Student: The target is a DUF3006 domain-containing protein from Bacillaceae: MNKYTVDRFEGNLVILLKKGDESIQKELSKEYFPDELQEGDIVRKYTKNGNFRYEVLAEETKNRKTTADNLLEKIKRKNNTEEGD

The starting nanobody, numbered sequentially, is: QVQLVESGGGVVQPGRSLRLSCAASGSIFNIFVMGWYRQAPGKQRELVASIGIAYGRTNYADSVKGRFTISRDNSKNTMYLQMNSLKPEDTAVYYCYAKRQDDDSYYLSDAQEYWGQGTQVTVSS

Predicted structure:
Amino acid sequence: MNKYTVDRFEGNLVILLKKGDESIQKELSKEYFPDELQEGDIVRKYTKNGNFRYEVLAEETKNRKTTADNLLEKIKRKNNTEEGD
Amino acid sequence: QVQLVESGGGVVQPGRSLRLSCAASGSIFNIFVMGWYRQAPGKQRELVASIGIAYGRTNYADSVKGRFTISRDNSKNTMYLQMNSLKPEDTAVYYCYAKRQDDDSYYLSDAQEYWGQGTQVTVSS
């Protein structure tokens, strides 16, 4: 189903950008989200007991951070090699 | 549309307890908070307690902390306010309220507020 990235907080609102299409934005009350929500968290809407909420996708959030870290390490290694010339 | 129906008010002596109920019906899927306000004669309406629907976060006015407990029965779409150790200053009309927000919008939509008719609580010797 649809996944979103937490872009920022504005007062009591959470601003979400659709994963893969940042032109699509949602602005929802913090009451739909768990405590300790952070910018960059990946979230998905779930429906339970006739109500909905958003939950953090912990593995995908961690994988996004790991991918970004790995790319930075590749860039550092490439730069060090090229400086040796 | 959301409809809210309160019950459980009455006249009680100081130190006694009452339990208020608020049943919600209609377009309740997107409600994100429910709660209670009260208004005594000649005073402004004030928040008593609230509960978030998704994660159950509660808030209480300082004047009722430790005496009142808000809760919700998810299976019945009913919210409760247990009022213990009632004092004369708790005398007021108590209003159930709810807020909802459309989640299909691509931009901020205003939260919609709904109010019940009110139920009288009188704490008197």

Tutor: All structures and binding effects here are model predictions, so experiments could tell a different story.

Student: What does Phe29→Val/Ile31→Asn do in the binder's CDR1?

Tutor: It brings a large predicted loss. Phe29 rests against target Thr47, Gly50, Asn51 and Phe52, while Ile31 only grazes Asn51. The variant has no reliable binding pose. Valine may be too short for that patch, but the two substitutions cannot be separated.

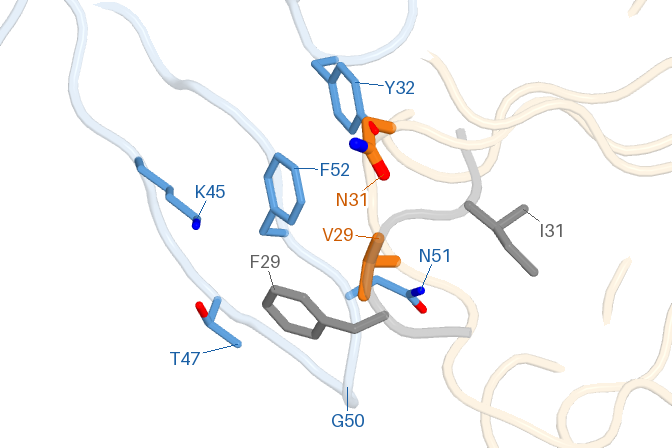
Phe29→Val/Ile31→Asn overlaid on the earlier pose near target Thr47, Asn51 and Phe52, with old side chains gray, new ones orange and target residues blue. Only one of the repeated predictions is pictured each time, with dashes for its possible hydrogen bonds; the text follows the consensus of the predictions, so the two can differ.

Student: And Ser105→Gln/Leu108→Phe in CDR3?

Tutor: Predicted affinity increases, and this becomes the parent sequence. Position 105 still just brushes target Lys26. Phe108 keeps leucine's contact with target Leu13 and now hydrogen-bonds to Glu27 through its backbone. Binder Tyr106 gains packing on Lys26 and a backbone pairing with Glu27, although Gln101 loses a bond to Ser29. The loop may sit better along this target strand, but neither substitution can take the credit alone.

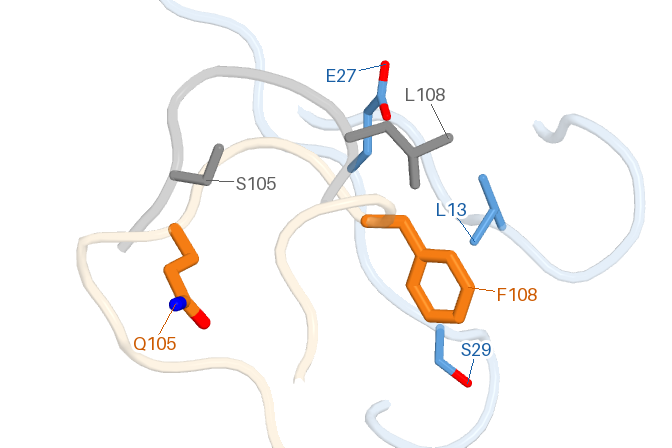
Ser105→Gln/Leu108→Phe with target Leu13, Glu27 and Ser29.

Student: How does Tyr106→Thr fare, in the same loop?

Tutor: It is inferior by the score. Threonine preserves the backbone pairing with target Glu27 but gives up tyrosine's contacts with Ile24 and Lys26. The broad ring probably covers their hydrocarbon surfaces in a way that a short side chain cannot.

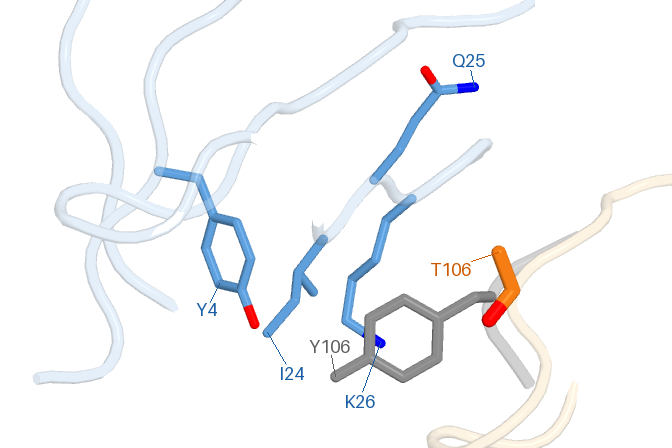
Tyr106→Thr with target Ile24 and Lys26.

Student: What about Ala54→Ser in CDR2?

Tutor: That is predicted to be very damaging. Ala54 nestles against target Tyr32 and Arg53, and with serine the complex cannot be modelled reliably. An added hydroxyl may be hard to accommodate in a close fit without a hydrogen-bond partner.

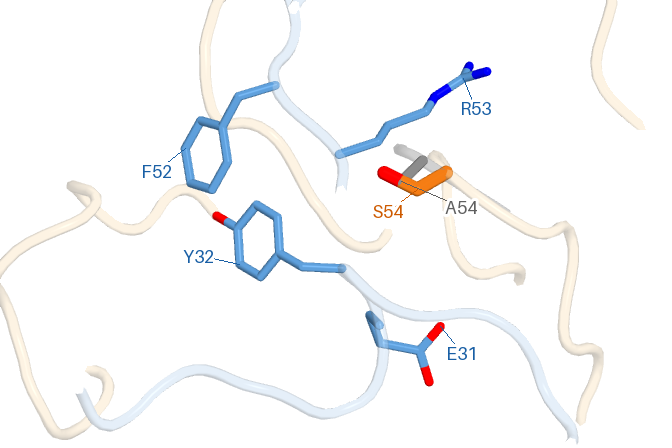
Ala54→Ser with target Tyr32 and Arg53.

Student: What happens with Arg57→Lys, also in CDR2?

Tutor: Predicted affinity decreases sharply. Arginine hydrogen-bonds to the backbone of target Lys30 and Phe33 and forms salt bridges with Glu31 and Asp35. Lysine retains the backbone bonds and the Asp35 bridge, but merely touches Glu31. Arginine's wide guanidinium group seems better able to engage both acids at once.

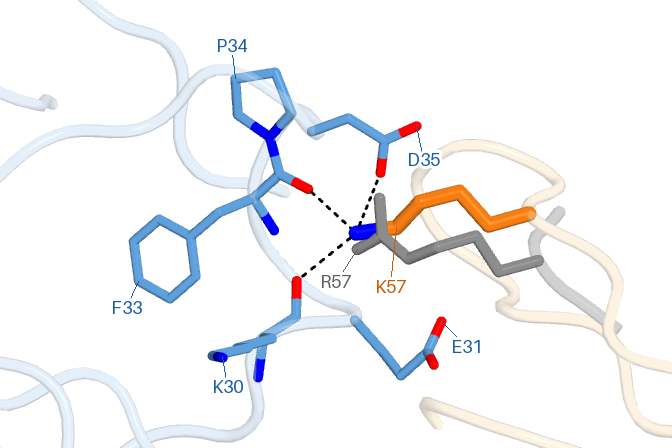
Arg57→Lys with target Lys30, Glu31, Phe33 and Asp35.

Student: Back in CDR3, what comes of Tyr106→Met/Phe108→Tyr?

Tutor: The pair is expected to hurt. Met106 loses the contacts with target Ile24 and Lys26, along with the backbone pairing to Glu27. Tyr108 still meets Leu13 but also lacks its bond to Glu27. The loop appears less firmly attached to the strand, which fits the earlier cost of replacing Tyr106, though either substitution could contribute.

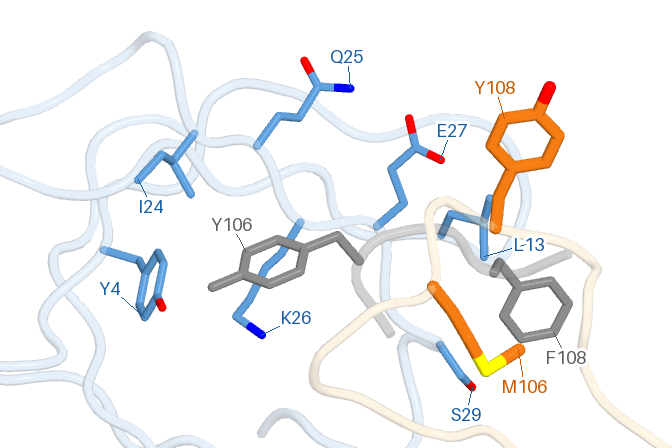
Tyr106→Met/Phe108→Tyr with target Leu13, Ile24, Lys26 and Glu27.

Student: How about Tyr55→Val in CDR2?

Tutor: It is far inferior by the score. Tyr55 lies against target Tyr32, Phe33, Pro34 and Arg53, and hydrogen-bonds to Arg53 and the backbone of Tyr54. The valine variant yields no dependable pose, plausibly because valine offers neither the aromatic surface nor the hydroxyl.

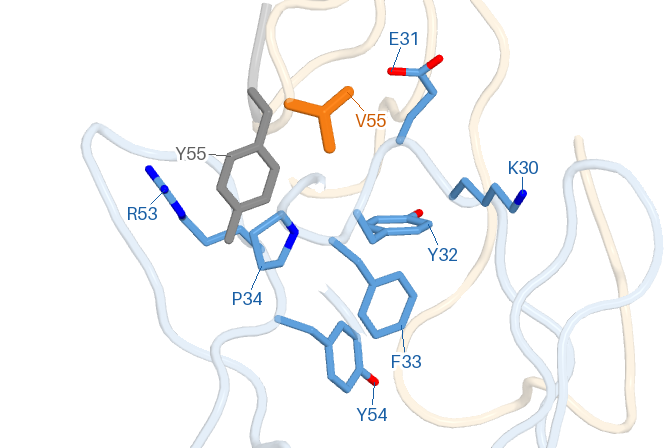
Tyr55→Val overlaid on the earlier pose, with target Tyr32, Phe33, Pro34, Arg53 and Tyr54.

Student: What is the effect of Gln101→Arg/Tyr107→Arg in CDR3?

Tutor: A large loss is predicted. Gln101 hydrogen-bonds to the backbone of target Glu27, which Tyr107 hardly touches. With both arginines, the binder's placement becomes uncertain. Extra bulk or positive charge near target Lys26 might be responsible, but this trial cannot say which position matters.

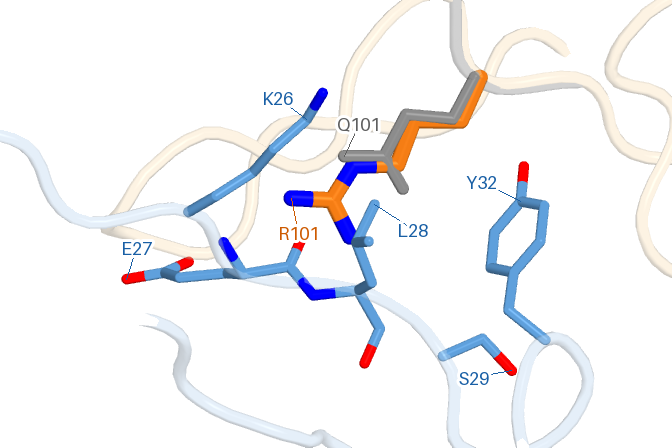
Gln101→Arg overlaid on the earlier pose, with target Lys26, Glu27, Leu28 and Ser29.

Student: And Phe29→Met in CDR1?

Tutor: This is predicted to be advantageous and joins the parent sequence. Methionine keeps the contacts with target Thr47 and Phe52, drops the one with Gly50, and adds a backbone-to-backbone hydrogen bond with Phe52. Binder Ile28 also gains a backbone bond to Asn51. A long, flexible side chain may preserve the hydrophobic contact while letting the main chain settle against the target strand.

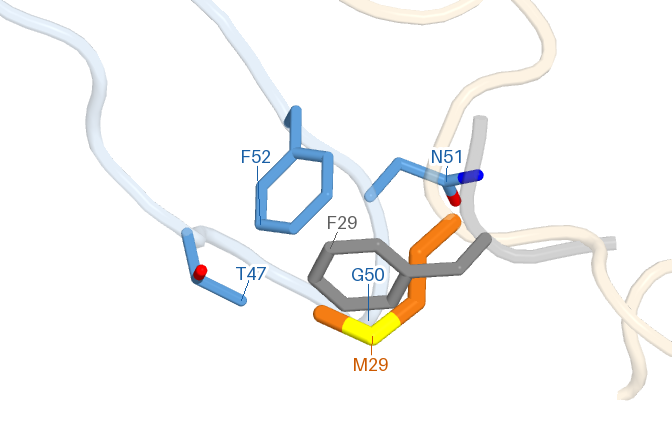
Phe29→Met with target Thr47, Gly50, Asn51 and Phe52.

Student: What does Phe32→Leu/Asp103→Trp give?

Tutor: A steep decrease in predicted affinity. In CDR1, Phe32 sits against target Ser29, Glu31 and Tyr32. In CDR3, Asp103 forms a salt bridge with target Lys45 and a backbone bond to Lys26. No trustworthy pose emerges for the variant. It removes both an aromatic contact and a charge pair, and either could matter.

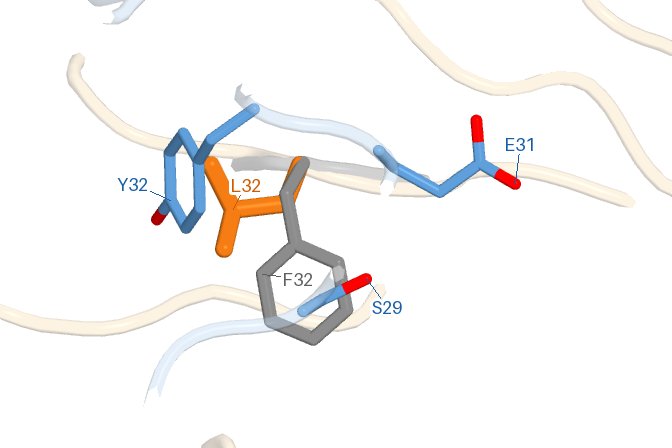
Phe32→Leu overlaid on the earlier pose, with target Ser29, Glu31 and Tyr32.

Student: How does Phe108→Asn do in CDR3?

Tutor: It is superior by the score and is carried forward. Phenylalanine contacts target Leu13 and Ser29, whereas asparagine lies along Lys26, Glu27 and Leu28 and uses its side chain to bond to the Glu27 backbone. Binder Gln101 gains bonds to Ser29 and Tyr32, and Met29 to Asn51, while Asp103 and Tyr106 lose backbone bonds to Lys26 and Glu27 respectively. A small amide seems to suit the exposed strand backbone better than a ring does.

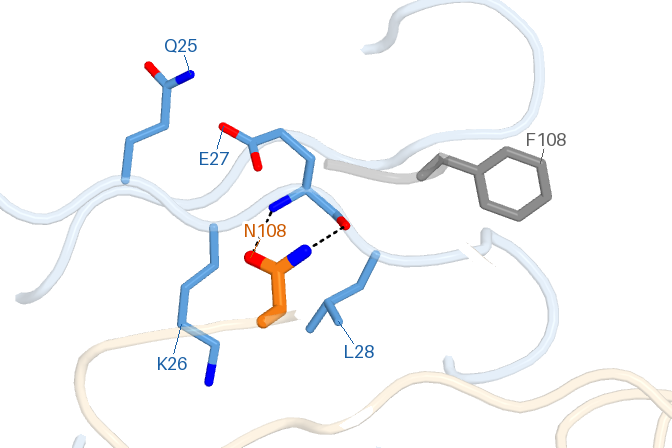
Phe108→Asn, with the old binder overlaid on the new pose beside target Lys26, Glu27 and Leu28.

Student: What about Phe32→Lys in CDR1?

Tutor: It is expected to hurt badly. Phenylalanine covers target Ser29, Glu31 and Tyr32, and with lysine the binding arrangement is unresolved. Although Glu31 offers an opposite charge, that apparently cannot replace a flat hydrophobic surface beside Tyr32.

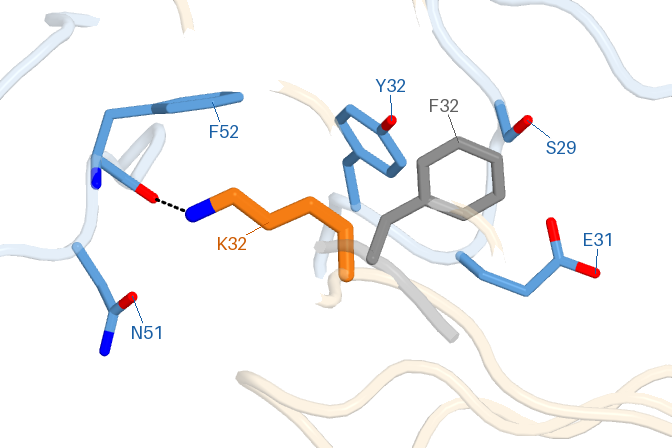
Phe32→Lys with target Ser29, Glu31 and Tyr32.

Student: And Asp103→Asn in CDR3?

Tutor: That gives a predicted loss. In the current parent sequence, Asp103 forms salt bridges with target Lys26 and Lys45, contacts Leu28 and hydrogen-bonds to Tyr54. Asparagine manages only a backbone bond to Lys26 and contact with Lys45, and neighbouring binder residues Asp104 and Gln105 lose hydrogen bonds. Since the shapes are so similar, the negative charge is probably what counts between these lysines.

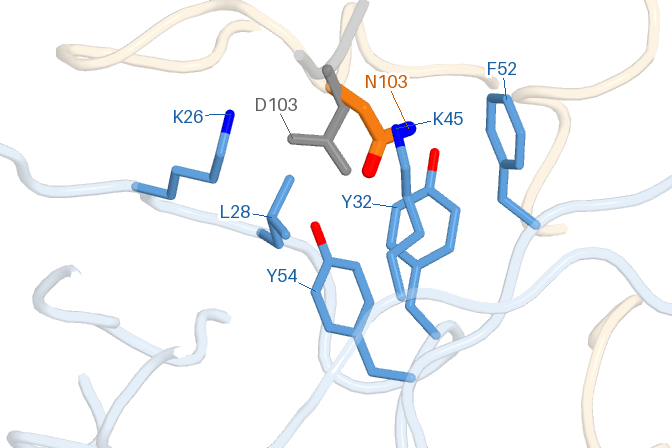
Asp103→Asn with target Lys26, Leu28, Lys45 and Tyr54.

Student: How does Gln101→Ile turn out, in that same loop?

Tutor: Predicted affinity decreases greatly. Glutamine bonds to the backbone of target Glu27 and Ser29 and fits against Leu28 and Tyr32. Isoleucine, whose side chain cannot hydrogen-bond, only skims those last two. Binder residues 28 to 30 also lose backbone bonds, despite new contacts from Tyr106 and Tyr107. Gln101 may therefore help position CDR1 as well as its own loop.

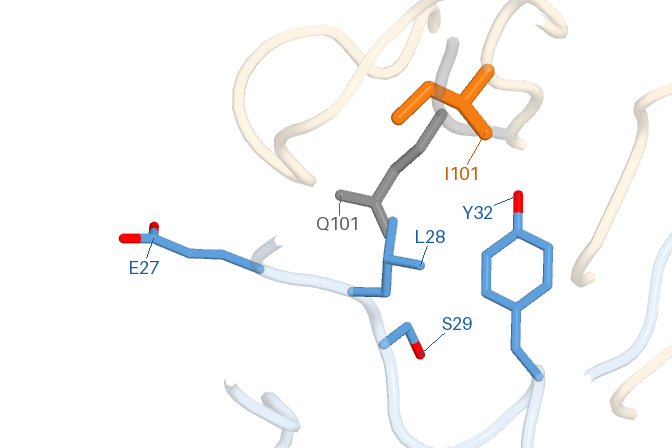
Gln101→Ile with target Glu27, Leu28, Ser29 and Tyr32.

Student: What does Asn108→Asp do in CDR3?

Tutor: It is predicted to be highly damaging. Asparagine's contacts along target residues 26 to 28 and its backbone-directed bond give way to a faint touch on Glu27. Binder Asp103 and Asp104 lose contacts too. Aspartate lacks the amide's hydrogen-bond donor and may be repelled by Glu27, which could explain why it also falls short of the uncharged phenylalanine.

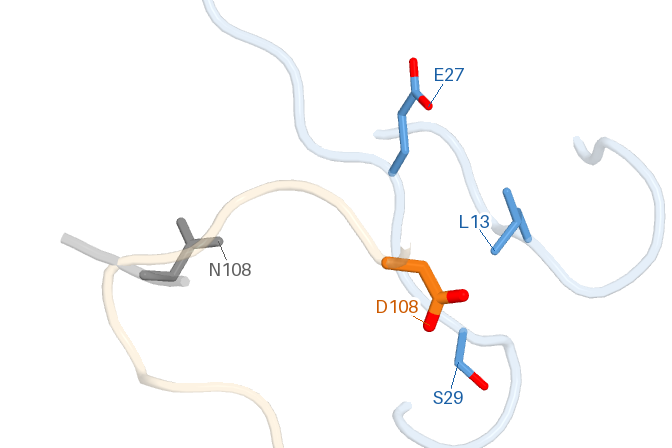
Asn108→Asp, with the old binder overlaid on the new pose near target Leu13, Glu27 and Ser29.

Student: And Phe32→Arg in CDR1?

Tutor: Here the predicted loss is large. The ring's contacts with target Ser29, Glu31 and Tyr32 have no clear replacement, because the variant cannot be placed with confidence. Together with the lysine trial, this suggests that the spot favors an aromatic ring over a long, positive side chain.

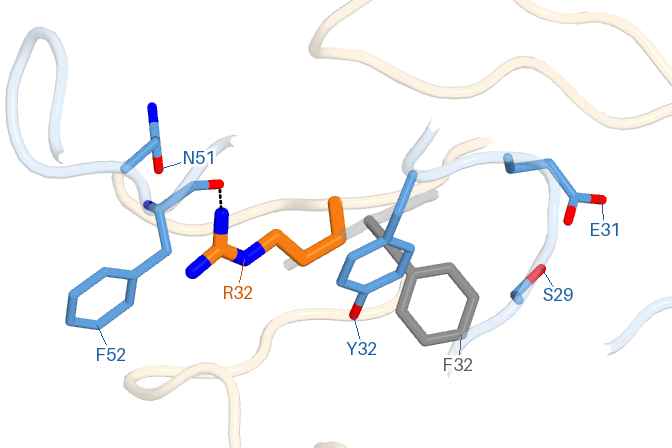
Phe32→Arg with target Ser29, Glu31 and Tyr32.

Student: What comes of Asn30→Ser/Arg57→Lys, in CDR1 and CDR2?

Tutor: The combination is much inferior by the score. Asn30 contacts target Phe52 and bonds through its backbone to Tyr32, while Arg57 bridges Glu31 and Asp35. The variant's pose is unreliable. Lysine at 57 is already costly alone in an earlier parent sequence, so serine's own effect remains unknown.

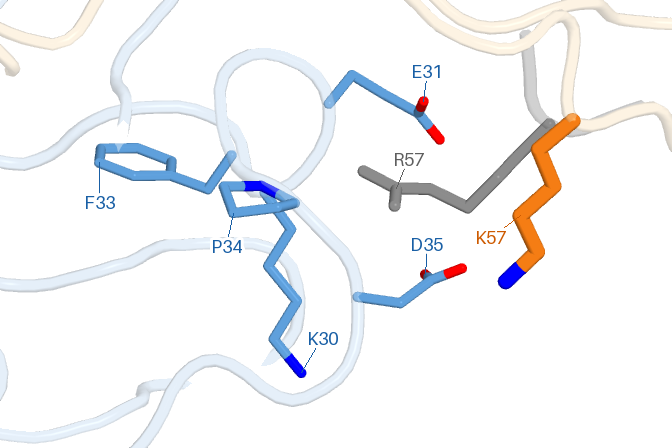
Arg57→Lys overlaid on the earlier pose, with target Lys30, Glu31, Phe33 and Asp35.

Student: How about Tyr55→Leu/Tyr106→Ser, in CDR2 and CDR3?

Tutor: They are expected to hurt severely, and no convincing complex is modelled. Tyr55 spans target residues 32 to 34 and Arg53 and bonds to the Tyr54 backbone, while Tyr106 touches Ile24. Losing either ring could contribute, as the separate valine and threonine trials suggest.

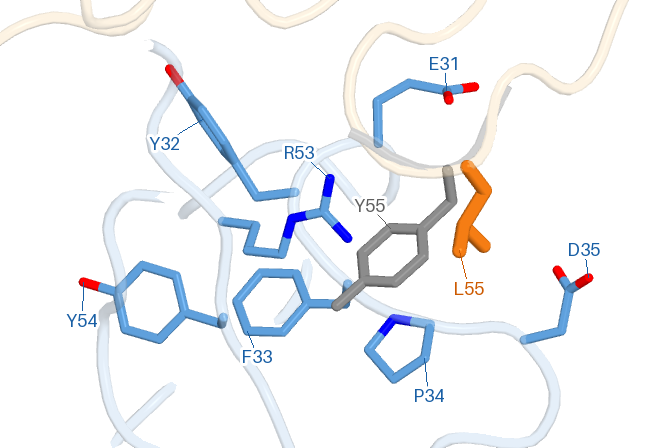
Tyr55→Leu overlaid on the earlier pose, with target Tyr32, Phe33, Pro34, Arg53 and Tyr54.

Student: Which design is best overall?

Tutor: The one carrying Phe29→Met/Ser105→Gln/Leu108→Asn, which is far superior to the start by the score and has a confidently predicted interface. Its Gln105 hydrogen-bonds to target Asn2 and, through its backbone, to Tyr4, though that substitution is never tested alone.

Its sequence is: QVQLVESGGGVVQPGRSLRLSCAASGSIMNIFVMGWYRQAPGKQRELVASIGIAYGRTNYADSVKGRFTISRDNSKNTMYLQMNSLKPEDTAVYYCYAKRQDDDQYYNSDAQEYWGQGTQVTVSS

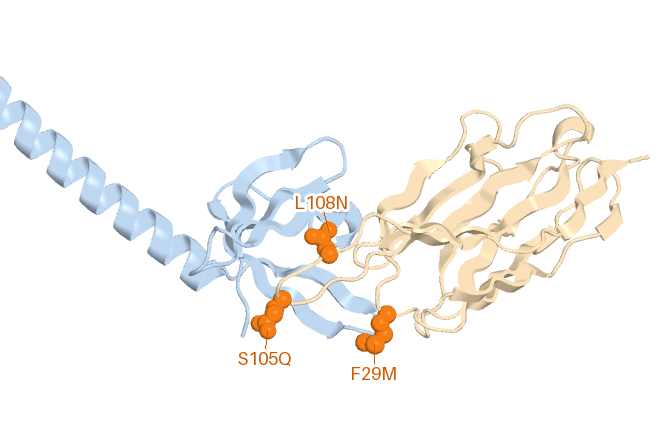
The whole final complex, with the target pale blue, the binder pale orange and side chains that differ from the start as orange spheres.

Student: So what does this target want from a binder?

Tutor: The predictions favor aromatic rings and a small nonpolar residue around target Tyr32: binder Phe32, Tyr55 and Ala54. Flexible, hydrophobic Met29 suits the patch at target Phe52, and Tyr106 suits Ile24. Charges work best where they meet two partners, with binder Arg57 between target Glu31 and Asp35, and binder Asp103 between target Lys26 and Lys45. Along target strand residues 27 to 29, the neutral amides of binder Gln101 and Asn108 supply hydrogen bonds to the backbone.

They argue against a positive charge at binder position 32, smaller nonaromatic residues at 55 or 106, isoleucine at 101 and an acid at 108. Even conservative substitutions such as Ala54→Ser, Arg57→Lys and Asp103→Asn lower predicted affinity, so the exact shape, charge and bonding groups appear to matter.